Researcher: The target is an HPt domain-containing protein from Alphaproteobacteria: MADPMLAFMSEPLVDSKRIAALQGVMKPDALHRTIDAFRTAIDDRAAEIEAAMATGQHTDAVRLSHSIKGVSVNFGASRLGAISSRMEALLNDGDIDTAATLVEGLVEISEQTAAALKQVQDELGSG

The starting minibinder is: SAEEIYEEAMERFARLVEERGAVDDKEKEEVVEEVIEEILREYPGEVSAEKLREVLDIMKSLNMDELIELARRIAASR

The predicted pose of the binder on its target:
């Protein structure tokens, strides 16, 4: 079991109330499309962070960590937000080795967050 | 309907982001503020500035290609 992951497990993957609040702003099709776009963005940016870390592109990893942190706020994805914020802070401090230890967890939490968004989306759309 | 106006704001945001090449948070925030101003002027009393801000803040976190594709799909579903 990844002990570094325990620090983030207390945070939720998504806040379903945040997503439900958008129902009064968008029609169902637009909300569905918006959530789909964010699920894809989360997966893509996690893969890009993984690639940047693997190739020593740490400036890119900082920007991508900041970016995924920003995406996480939209849906109350505090677990993703917490790990991406930690990644960004470590990289800014030059602690590349510790940041590298978080990459696998960040990818996993990103996948879990996208899946959680899908579940909320399905619950809203299917009634 | 207010929903249609919020969706029009999303499309307008994506279009302006594309037109200006707005890639960083500050540039996108400027577009958000402009779209809000335009929508409130065109549709006085028909939409909530707070909800309009919520929608556009969500859009800011997407990159240009993601914004263009999302806006296209929303327009196609209307």
């Amino acid at each position: 079991m990844a002990d570094p992951m325990l620090a983030f497990m207390s945070e939720p993957l998504v806040d379903s109330k945040r997503i439900a609040a958008l129902q009064g702003v968008m029609k169902p099709d637009a909300l569905h499309r918006t959530i789909d776009a964010f699920r894809t963005a989360i997966d893509d940016r996690a893969a890009e962070i993984e690639a940047a870390m693997a190739t020593g592109q740490h400036t890119d990893a900082v920007r991508l960590s900041h970016s995924i942190k920003g995406v996480s706020v939209n849906f109350g994805a505090s677990r993703l937000g917490a790990i991406s914020s930690r990644m960004e802070a470590l990289l800014n401090d030059g602690d590349i080795d510790t940041a590298a230890t978080l990459v696998e967890g960040l990818v996993e939490i990103s996948e879990q967050t996208a899946a959680a968004l899908k579940q909320v989306q399905d619950e809203l759309g299917s009634g | 309907s207010a929903e249609e106006i919020y969706e029009e704001a999303m499309e307008r945001f994506a279009r302006l982001v594309e037109e200006r090449g707005a890639v960083d948070d500050k540039e996108k925030e400027e577009v958000v503020e402009e779209v809000i101003e335009e929508i409130l002027r065109e549709y006085p009393g028909e939409v909530s500035a707070e909800k309009l801000r919520e929608v556009l803040d969500i859009m800011k976190s997407l990159n240009m290609d993601e914004l263009i594709e999302l806006a296209r799909r929303i327009a196609a579903s209307r």

All structures and binding effects here are computed, not measured.

Would E3K with E7L be a step backward for this binder?

Modeller: Yes, predicted binding worsens sharply. In the parent, E3 rests against target V25, M26 and K27, while E7 hydrogen-bonds to that lysine's backbone. The mutant cannot be placed reliably. Removing two acids beside a lysine may be costly.

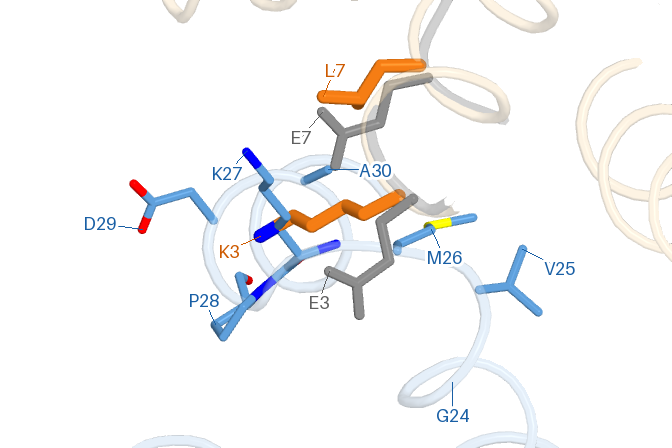
E3K and E7L overlaid on the parent's pose near target V25, M26 and K27, with old side chains gray, new ones orange and target residues blue. In every panel, a dashed line is a polar contact in that particular model; the text follows the consensus of the predictions, so the two can differ.

Researcher: Is binding preserved with S61Y and L62W?

Modeller: No, it is predicted to fall steeply. Binder S61 touches target V71 and hydrogen-bonds to N74, and binder L62 meets target F38. No dependable arrangement emerges with the aromatics, perhaps because they need too much room.

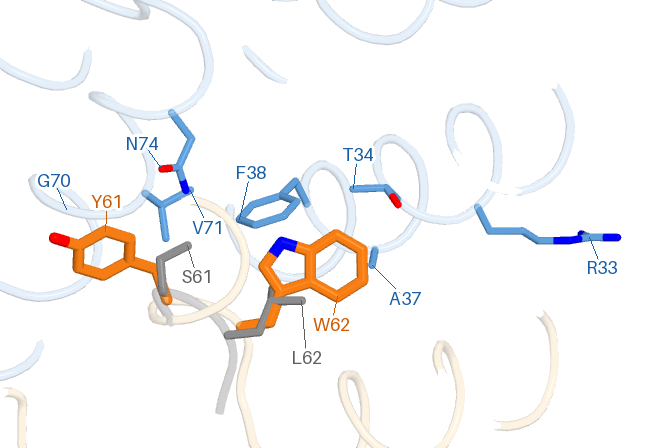
S61Y and L62W overlaid on the parent's pose near target F38, V71 and N74.

Researcher: How do N63R and R73K alter recognition of the target?

Modeller: Predicted recognition improves. Binder N63 only grazes target R45; arginine lies against it and forms a salt bridge with target E48, despite the target's nearby positive R45 and R63. Binder K73 keeps the contact with target R33. The bridge plausibly helps, though neither mutation is tested alone. Both carry forward.

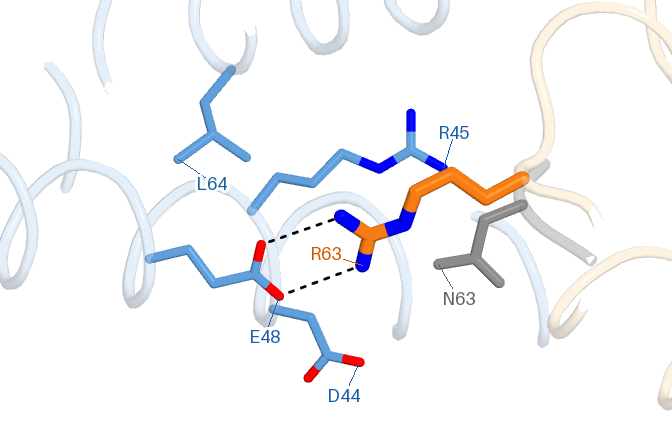
N63R beside target D44, R45, E48 and L64.

Researcher: Would E66L with L70F be a step backward?

Modeller: Yes, a large one in the predictions. The parent's E66 forms a salt bridge with target R45, and its L70 sits against target R33, T34 and A37. The mutant's placement is uncertain, so lost charge pairing and crowding are only possible explanations.

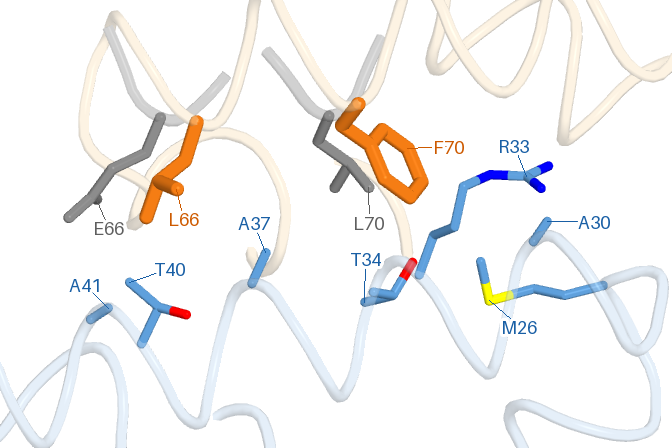
E66L and L70F near target R33, T34, A37 and A41.

Researcher: Is binding preserved in the I74K mutant?

Modeller: No, predicted binding is reduced. Binder I74 touches target A30, whereas lysine lies against target R33, probably trading a nonpolar contact for charge repulsion. Binder E7 also loses its hydrogen bond to target K27.

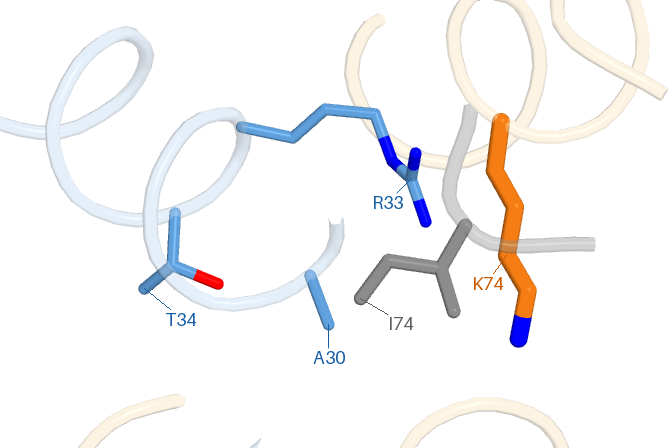
I74K beside target A30, R33 and T34.

Researcher: How does E54M alter recognition?

Modeller: Modelled recognition improves. Binder E54 has no lasting contact, but methionine nestles against target A21, L22 and V25, and binder I58 gains target T34. A flexible, nonpolar side chain appears to suit this hydrophobic patch. This mutant becomes the parent.

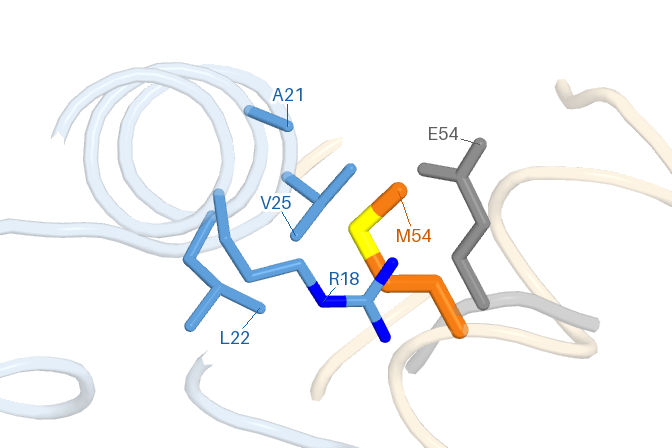
E54M beside target R18, A21, L22 and V25.

Researcher: Would Y6V with E7W set the binder back?

Modeller: Yes, predicted binding is far weaker. Binder Y6 leans on target V25, which valine scarcely reaches. Tryptophan still touches target K27 but lacks E7's hydrogen bond to its backbone and the contact with target A30. Either mutation could be responsible.

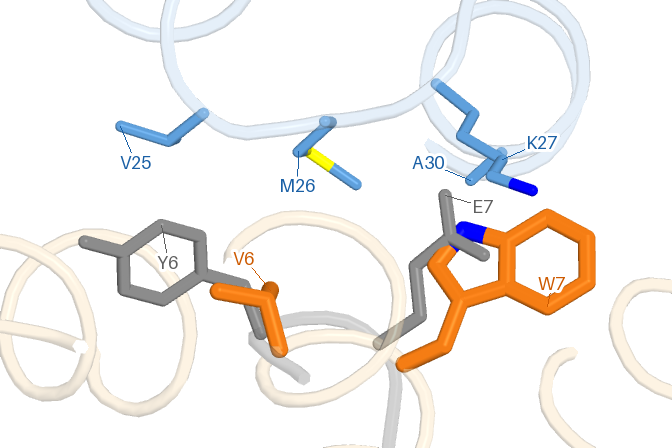
Y6V and E7W near target V25, M26, K27 and A30.

Researcher: Does binding hold up with L67I?

Modeller: Yes, it is essentially preserved in the prediction. Neither side chain steadily engages the target. Binder S77 gains a hydrogen bond to target D29 without evident benefit, and the parent stays.

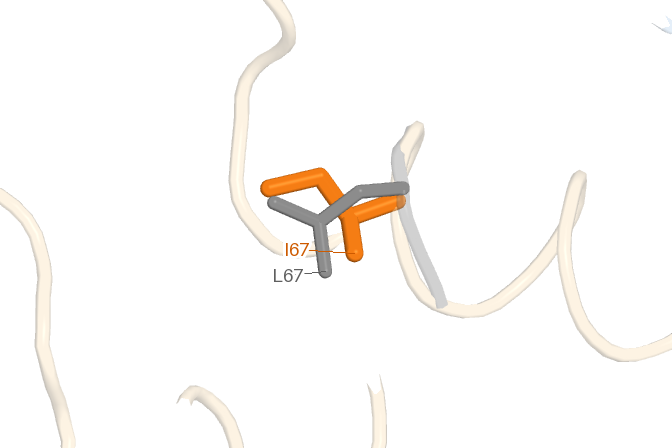
L67I, with no target residue near enough to draw.

Researcher: How do I58T and L70Y affect recognition?

Modeller: Predicted recognition worsens. Binder I58 contacts target L22, T34 and N74; threonine gives up the first two, meets target F38 and adds a backbone hydrogen bond with N74. Binder Y70 keeps leucine's partners and hydrogen-bonds to target T34, while binder E7 loses its bond to target K27. The new polar contacts apparently fail to compensate.

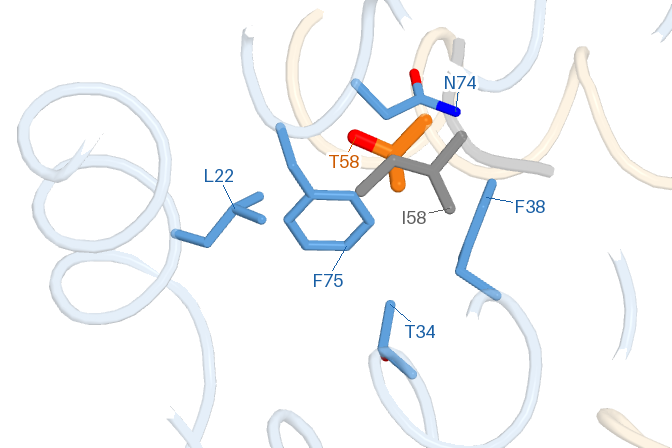
I58T among target L22, T34, F38 and N74.

Researcher: Would S61D with L70A be a step backward?

Modeller: Yes, computed binding drops greatly. Binder D61 retains serine's contacts with target V71 and N74 and adds others, but binder A70 loses target R33 and T34 and merely brushes A37. Lost packing, the cost of burying an acid, or both may explain it.

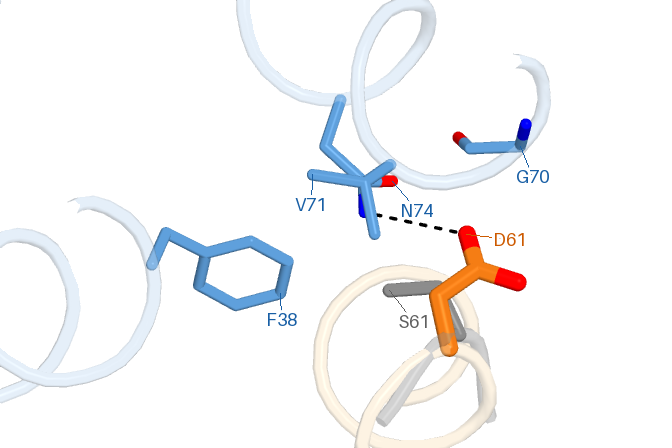
S61D near target F38, G70, V71 and N74.

Researcher: Is binding preserved with M54A and K73A?

Modeller: No, it is expected to weaken. Binder A54 loses methionine's contacts with target A21, L22 and V25, while binder A73 still touches target R33. Together with E54M, this suggests the methionine matters, although K73A may contribute.

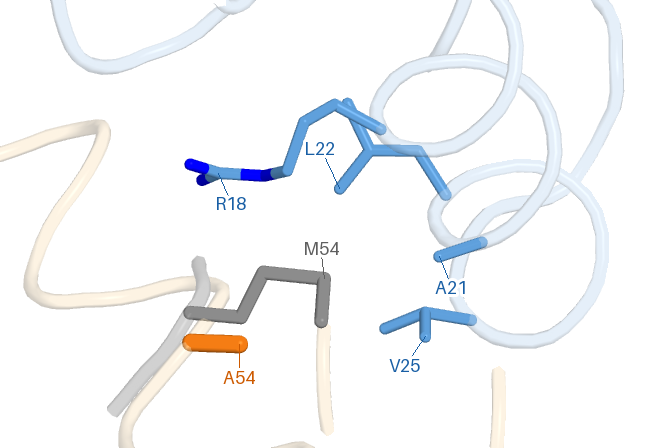
M54A beside target A21, L22 and V25.

Researcher: How do Y6F and E66F change recognition?

Modeller: It becomes much worse in the prediction. Binder F6 touches target V25 as tyrosine does. Binder F66 exchanges the salt bridge to target R45 for contact with target A37 and T40, and binder E3 loses target V25 and M26. The missing bridge is a plausible cause, but Y6F cannot be excluded.

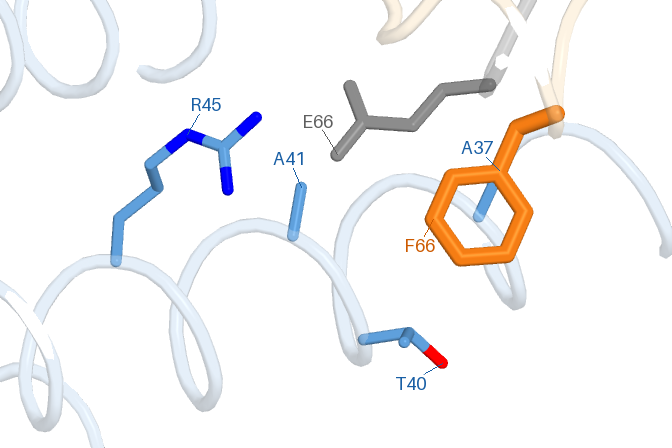
E66F near target A37, T40, A41 and R45.

Researcher: Would E4D with L62V be a setback?

Modeller: Yes, a severe one for predicted binding. Binder D4 keeps the salt bridge to target K27 but loses glutamate's packing there. Binder residue 62 hardly reaches the target in either parent or mutant. These small changes don't explain so large a drop.

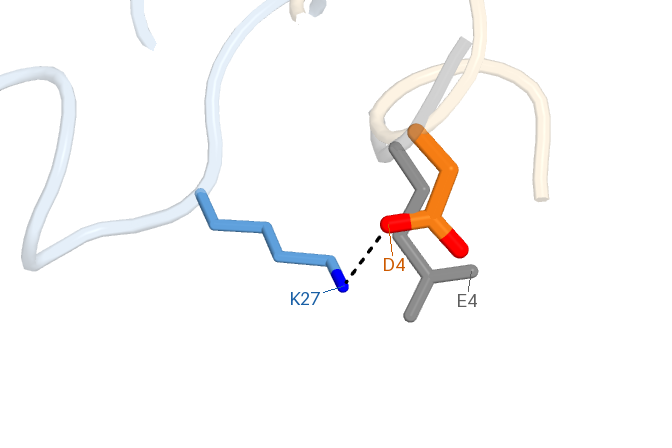
E4D beside target K27.

Researcher: Is binding preserved in the Y6E mutant?

Modeller: No, modelled binding is reduced. Glutamate still meets target V25, though binder E3 no longer does. A charged group is probably a poorer partner for valine than tyrosine's ring.

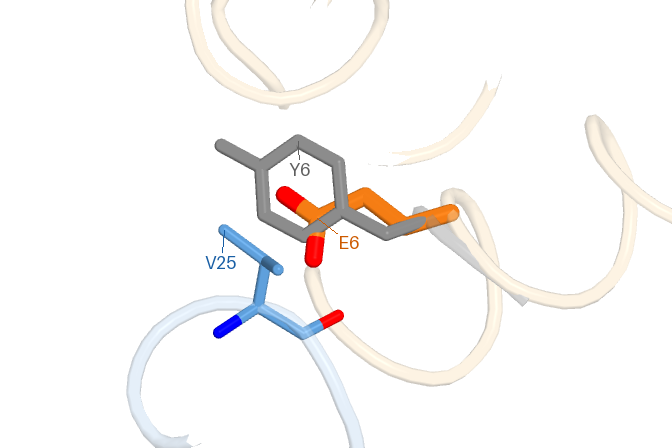
Y6E beside target V25.

Researcher: How does E3P alter recognition?

Modeller: Predicted recognition is about unchanged. Proline keeps target M26 while dropping glutamate's contacts with target V25 and K27, suggesting those are dispensable here. The parent is retained.

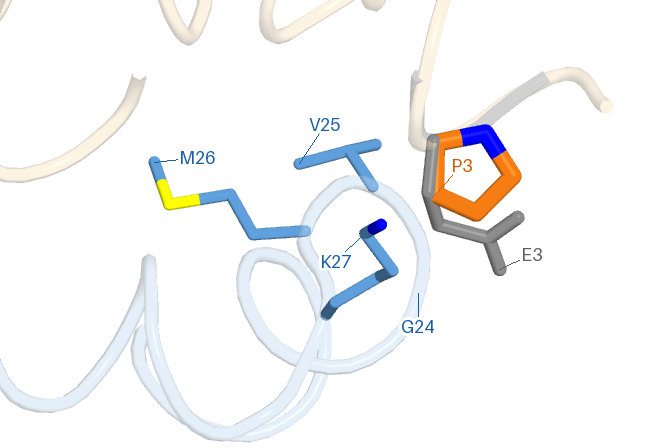
E3P near target G24, V25, M26 and K27.

Researcher: Would E7N with K73R be a step backward?

Modeller: Yes, predicted binding worsens. Binder N7 only skims target K27 and A30, without glutamate's hydrogen bond, and binder R73 engages target R33 less than lysine does. Asparagine may be too short, but the two effects cannot be separated.

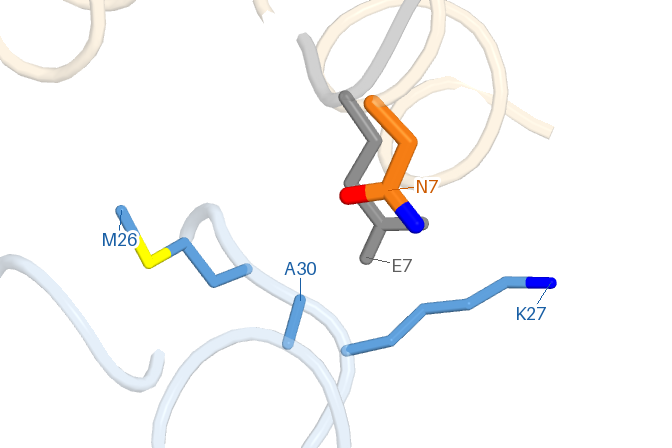
E7N near target M26, K27 and A30.

Researcher: Which design comes out best overall?

Modeller: The one carrying E54M, N63R and R73K, which is predicted to bind far better than the start, with a confidently modelled interface: SAEEIYEEAMERFARLVEERGAVDDKEKEEVVEEVIEEILREYPGEVSAEKLRMVLDIMKSLRMDELIELARKIAASR

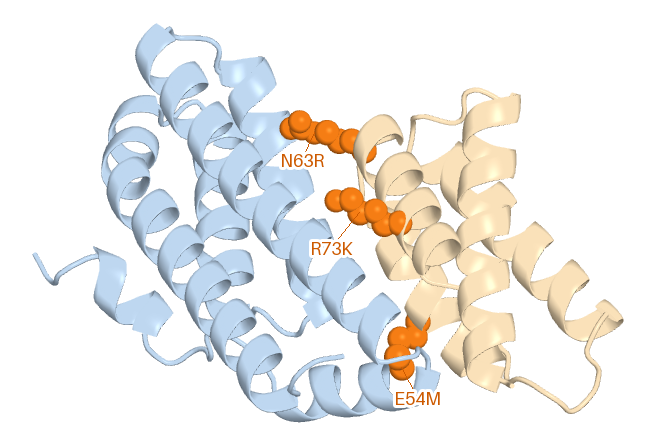
The final complex, with the target pale blue, the binder pale orange and the side chains changed by E54M, N63R and R73K as orange spheres.

Researcher: What does this target want from a binder?

Modeller: The predictions favor nonpolar cover for target A21, L22 and V25. Single mutations support methionine at binder position 54 and tyrosine at 6, each over glutamate, and isoleucine over lysine at 74, opposite target A30.

Paired mutations give less certain guidance. They favor medium-sized hydrophobic side chains at binder I58 and L70, and a small polar S61 beside target N74. They also favor binder E4 and E7 around target K27, binder E66 paired with target R45, and binder R63 reaching target E48, accompanied by binder K73.

The predictions argue against putting charge on the hydrophobic contacts, replacing the binder's E7 or E66 with nonpolar residues, or placing bulky aromatics at both 61 and 62. Every mutant that enlarges or shrinks binder L70 also fares worse, and extra hydrogen bonds do not reliably make up for lost packing.